User: The target is the DUF87 domain-containing protein from Phormidesmis priestleyi: MQDLLSYPSVLIWGAPGAGKSTFAEWLMSERVKAGHKLEILDPHREFGQWDGLDTFGDGMNFNAIDDRLKAFADLVESRYLGRSKKADFNPRPLTVLAEEFTQWAKKCEHSASFFEMSVSDIRKINCHVVYGVEPRYV

The starting antibody Fv, numbered sequentially along each chain, is: VH: EVQLQQSGPELVKPGASVKISCKASGYSDTFDFDHWVKQSHGKSLEWVGYTFPLFDATGYNQKFKSKATLTLDNSSRTAYMELRSLTSEDSAVYYCVRGEFLVDQGLVYYWGQGTTLTVSS VL: DIKMTQSPSSMYASLGERVTITCKASQGYLVILSWFQQKPGKSPKTLIYRTDPLKDGVPSRFSGSGSGQDYSLTISSLEYEDMGIYYCLQYLFLRLTFGAGTKLELK

Every structure and outcome here is a computed prediction, and none is confirmed by experiment.

What do heavy-chain Phe31 to Ile and light-chain Leu92 to Tyr do to the interaction?

Reply: They tighten the predicted interaction, and this variant becomes the incumbent. In CDR-H1, Ile31 keeps target Thr102 and Phe115 while trading Phe101, Tyr131 and Val133 for Leu11. Tyr92 makes no lasting contact, but its CDR-L3 neighbours Tyr91 and Phe93 gain target Glu116 and Ser113, respectively. Either swap could be responsible.

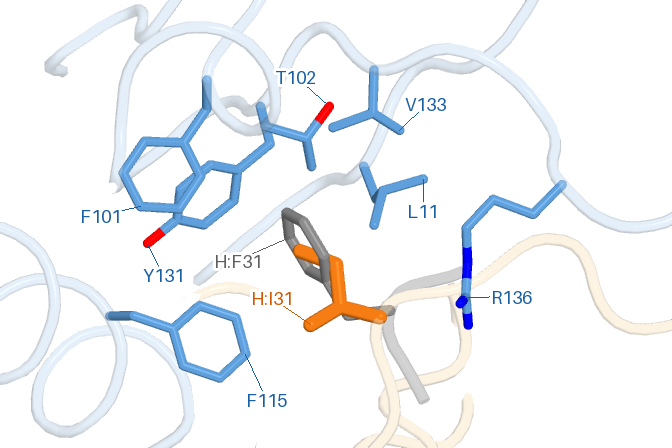
Heavy-chain Phe31 to Ile, old side chain gray and new orange, with target residues including Leu11, Thr102 and Phe115 in blue. Only one of the repeated predictions is pictured each time, with dashes for its possible hydrogen bonds; the text follows the consensus of the predictions, so the two can differ.

User: Do heavy-chain Ser28 to Phe, light-chain Leu30 to Val and light-chain Phe93 to Gln make a better or worse binder?

Reply: A worse one, as modelled. Phe28 settles against target Tyr137, but Val30 loses target Tyr80 and Met117, and light-chain Tyr29 also leaves Tyr80. Gln93 only grazes target Glu116, where the ring covers Ser113, Glu116 and Met117. Lost light-chain packing probably outweighs the gain.

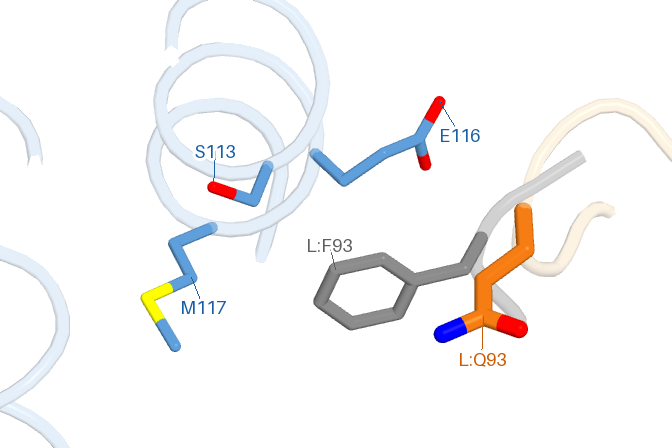
Light-chain Phe93 to Gln, with target Ser113, Glu116 and Met117.

User: Is binding enhanced by heavy-chain Asp32 to Tyr with light-chain Leu94 to Phe?

Reply: No, predicted binding is greatly diminished. Tyr32 gives up the aspartate's salt bridge to target Arg136 and finds no stable partner. Phe94 keeps target Glu116 and adds Ala112, while contacts with Leu11 and Ser113 drop out elsewhere. The missing charge pair is a plausible cause, though not isolated.

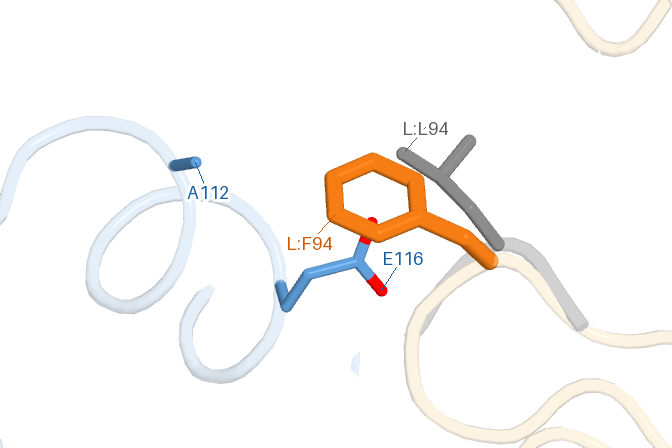
Light-chain Leu94 to Phe, with target Ala112 and Glu116.

User: State whether heavy-chain Pro53 to Lys and Phe55 to Leu are favourable or unfavourable.

Reply: Strongly unfavourable in the prediction, which yields no reliable placement of the antibody. In the incumbent's CDR-H2, Pro53 brushes target Lys106, and Phe55 lies against the target's helical Phe101, Ala105, Ser111 and Ala112. Losing either proline's rigidity or the broad ring could unsettle this loop.

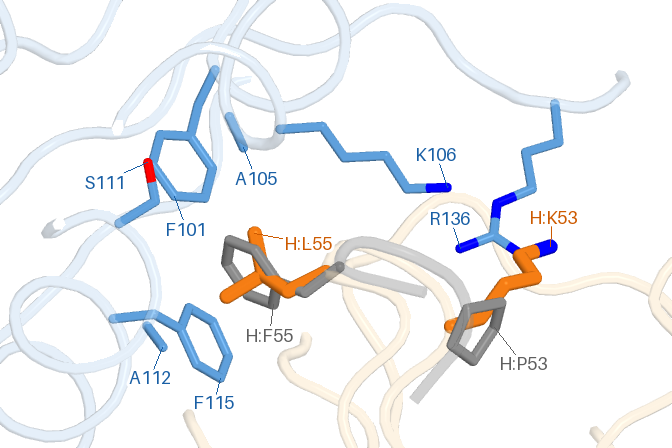
Heavy-chain Pro53 to Lys and Phe55 to Leu, with target Phe101, Ala105 and Lys106.

User: Is binding worse or better with heavy-chain Ser28 to Thr and Asp104 to Phe?

Reply: Better, by prediction, and both swaps carry forward. In CDR-H3, Phe104 keeps the aspartate's contact with target Tyr7 and adds Leu4, while Thr28 loses a faint touch on target Tyr137. A ring plausibly suits that hydrophobic patch better than a carboxylate does.

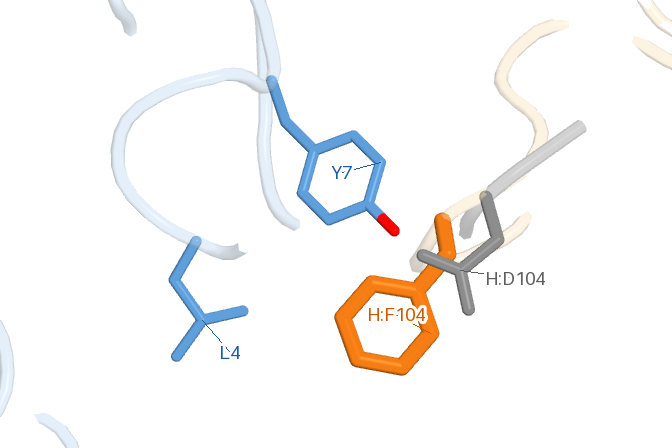
Heavy-chain Asp104 to Phe, with target Leu4 and Tyr7.

User: Say what heavy-chain Leu102 to Gly, heavy-chain Val103 to Pro and light-chain Leu96 to Phe do to the interaction.

Reply: They tighten it in the model, and all three join the incumbent. Val103 rests on target Leu11, whereas Pro103 meets Trp13, further along the strand. Positions 102 and 96 make no persistent contact before or after. Proline often stacks well on tryptophan, and glycine may help the loop turn, but their contributions are not separated.

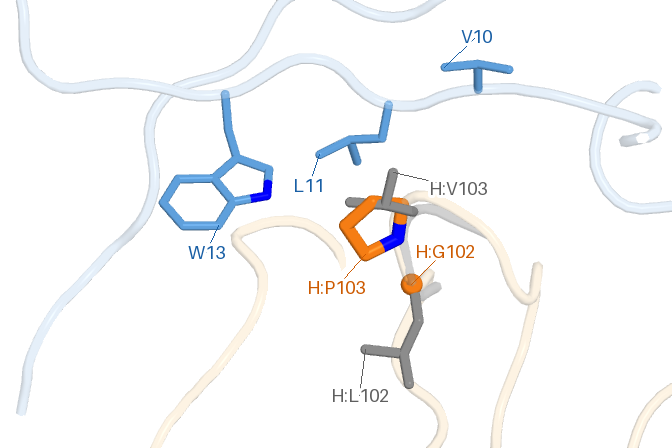
Heavy-chain Leu102 to Gly and Val103 to Pro, with target Val10, Leu11 and Trp13.

User: Do heavy-chain Phe55 to Val and Gly99 to Gln enhance binding?

Reply: No, computed binding falls sharply, and the complex is too uncertain to read new contacts. Valine probably cannot fill the ring's place among target Phe101, Ala105, Ser111 and Ala112. Gly99 has no regular target partner, though a side chain there might crowd CDR-H3.

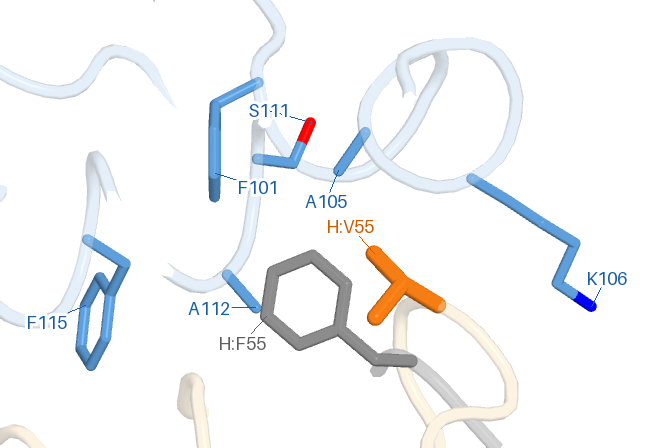
Heavy-chain Phe55 to Val, with target Phe101, Ala105, Ser111 and Ala112.

User: Are heavy-chain Leu54 to Val, Phe55 to Val and Gln105 to Gly favourable or unfavourable?

Reply: Very unfavourable for predicted binding. Both valines stay on the helical patch, but neither reaches target Ala105 any longer. Gly105 skims target Ser9, while heavy-chain Pro103 loses target Trp13. Despite some new contacts elsewhere, the shorter side chains seem to leave the patch underfilled.

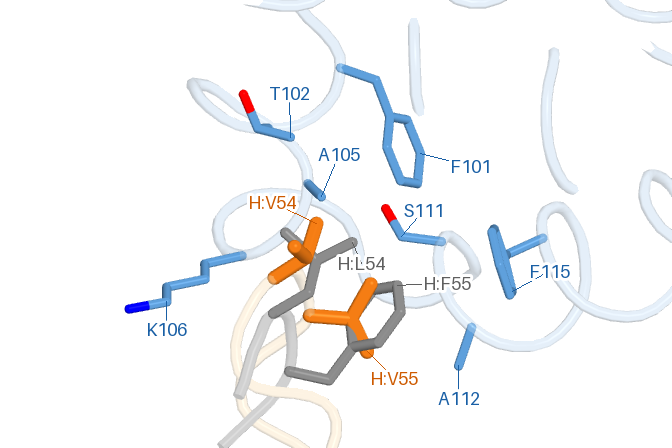
Heavy-chain Leu54 to Val and Phe55 to Val, with target Phe101, Thr102 and Ala105.

User: Is binding worse or better with light-chain Tyr29 to His and Phe93 to Arg?

Reply: Worse, as predicted by the model. His29 retains target Tyr80, but Arg93 exchanges packing on target Ser113, Glu116 and Met117 for glancing contact with Glu77 and Glu116. No salt bridge appears, suggesting that this spot values a nonpolar surface over a complementary charge.

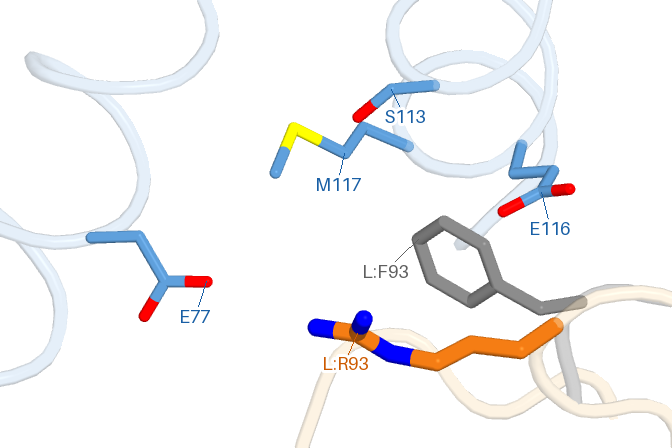
Light-chain Phe93 to Arg, with target Glu77, Ser113, Glu116 and Met117.

User: What do just heavy-chain Leu54 to Val and Gln105 to Gly do to the interaction?

Reply: They loosen the modelled interaction. Val54 holds target Thr102 but loses Phe101 and Ala105. Gly105 gains a backbone hydrogen bond to target Ser9, yet heavy-chain Pro103 again leaves target Trp13. Round eight differs only by Phe55 to Val and suffers more, which supports keeping that ring.

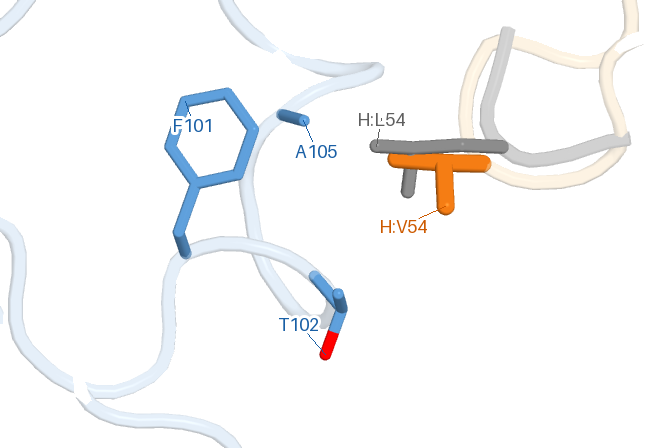
Heavy-chain Leu54 to Val, with target Phe101, Thr102 and Ala105.

User: Assess whether heavy-chain Leu107 to Gln, light-chain Arg50 to Lys and light-chain Tyr91 to Trp make a better or worse binder.

Reply: A far worse predicted binder, with no dependable docking. In the incumbent, Leu107 touches target Val119, Arg50 lies on target Pro8 near the like-charged Arg123, and Tyr91 hydrogen-bonds to target Glu116. Glutamine adds polarity at a hydrophobic contact, tryptophan lacks the hydroxyl, and lysine keeps the charge but changes shape. Any could contribute.

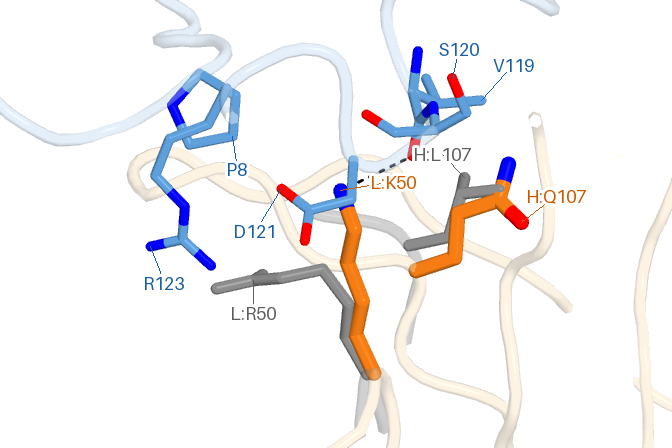
Light-chain Arg50 to Lys and heavy-chain Leu107 to Gln, with target Pro8, Val119 and Arg123.

User: Is binding enhanced by heavy-chain Leu107 to Phe with light-chain Tyr91 to Asn?

Reply: No, it is expected to be much diminished, again without a trustworthy complex. Phenylalanine is hydrophobic but may be too bulky beside target Val119, and asparagine may fall short of target Glu116. This round and the previous one both alter 107 and 91, so neither position can be singled out.

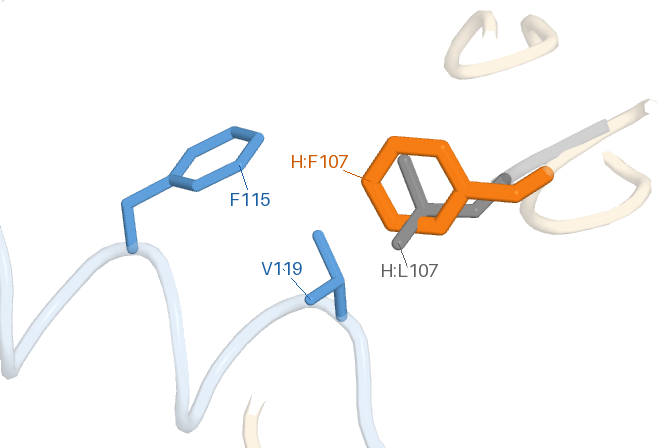
Heavy-chain Leu107 to Phe, with target Phe115 and Val119.

User: State whether heavy-chain Phe101 to Leu with light-chain Phe93 to Asn is favourable or unfavourable.

Reply: Unfavourable, as computed. Heavy-chain Phe101 spans target Ser9, Leu11, Phe115, Val119 and Tyr131, bridging strands and helix; leucine keeps only Tyr131. Asn93 replaces its predecessor's packing with a backbone hydrogen bond to target Glu116. That and gains elsewhere apparently cannot repay the lost aromatic surface.

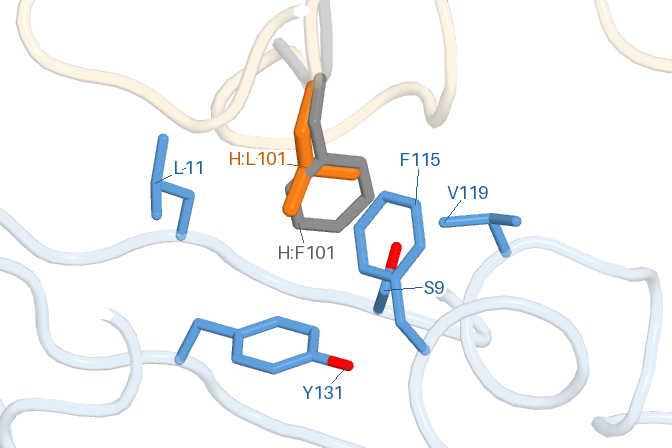
Heavy-chain Phe101 to Leu, with target Leu11, Phe115, Val119 and Tyr131.

User: Is binding worse or better with only heavy-chain Leu54 to Val and Phe55 to Val?

Reply: Much worse, by prediction. Both lose target Ala105, Val55 also loses target Phe101, and the salt bridge from heavy-chain Asp56 to target Lys106 breaks, although Val54 gains a backbone hydrogen bond to that lysine. Shortening this pair is thus damaging even with heavy-chain Gln105 intact.

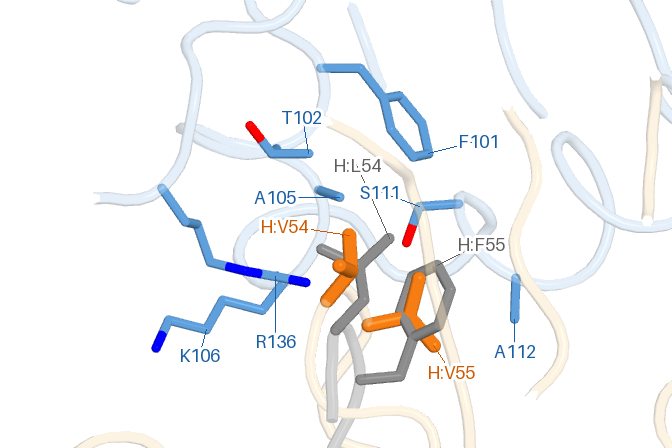
Heavy-chain Leu54 to Val and Phe55 to Val, with target Phe101, Ala105 and Lys106.

User: Say what heavy-chain Tyr27 to Val and light-chain Leu30 to Ile do to the interaction.

Reply: They greatly loosen the predicted interaction. Neither residue at 27 engages the target steadily, and Ile30 keeps target Tyr80 and Met117 while adding Ser120. Light-chain Tyr91 loses its hydrogen bond to target Glu116, but the contacts do not clearly explain so large a drop.

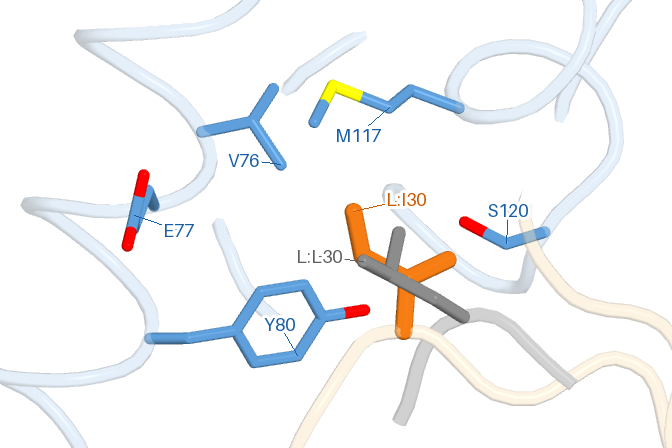
Light-chain Leu30 to Ile, with target Tyr80, Met117 and Ser120.

User: Which design is best overall, and what does this target want?

Reply: The incumbent from round six, predicted to bind far better than the start. It carries heavy-chain Ser28 to Thr, Phe31 to Ile, Leu102 to Gly, Val103 to Pro and Asp104 to Phe, plus light-chain Leu92 to Tyr and Leu96 to Phe.

Its sequence is: VH: EVQLQQSGPELVKPGASVKISCKASGYTDTIDFDHWVKQSHGKSLEWVGYTFPLFDATGYNQKFKSKATLTLDNSSRTAYMELRSLTSEDSAVYYCVRGEFGPFQGLVYYWGQGTTLTVSS VL: DIKMTQSPSSMYASLGERVTITCKASQGYLVILSWFQQKPGKSPKTLIYRTDPLKDGVPSRFSGSGSGQDYSLTISSLEYEDMGIYYCLQYYFLRFTFGAGTKLELK

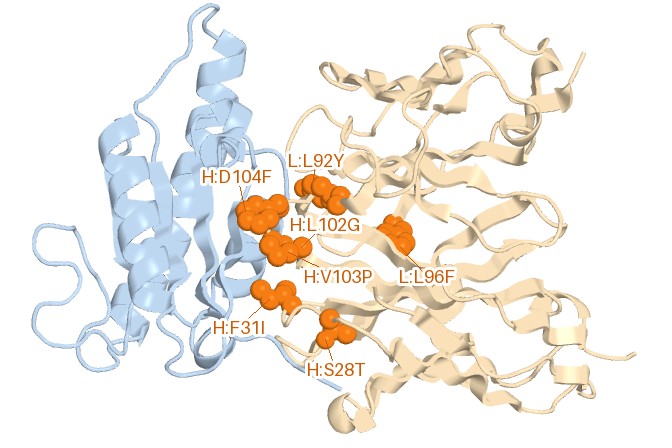
The final complex, target pale blue and binder pale orange, with side chains that differ from the start as orange spheres.

The predictions favour broad hydrophobic packing with a few polar anchors, though the evidence comes from grouped swaps. On the heavy chain, that means Leu54 and aromatic Phe55 against the target's helical patch, Phe101 between its strands and helix, Ile31 by target Leu11, Pro103 on target Trp13, and Phe104 on target Leu4 and Tyr7. Heavy-chain Leu107 covers target Val119, while acidic Asp32 and Asp56 pair with target Arg136 and Lys106.

On the light chain, they favour Leu30 against target Tyr80 and Met117, aromatic Phe93 along the helix, and Tyr91 hydrogen-bonding to target Glu116. They disfavour designs that shrink heavy-chain 54, 55 or 101, put a polar or charged residue at light-chain 93, or sacrifice those polar anchors.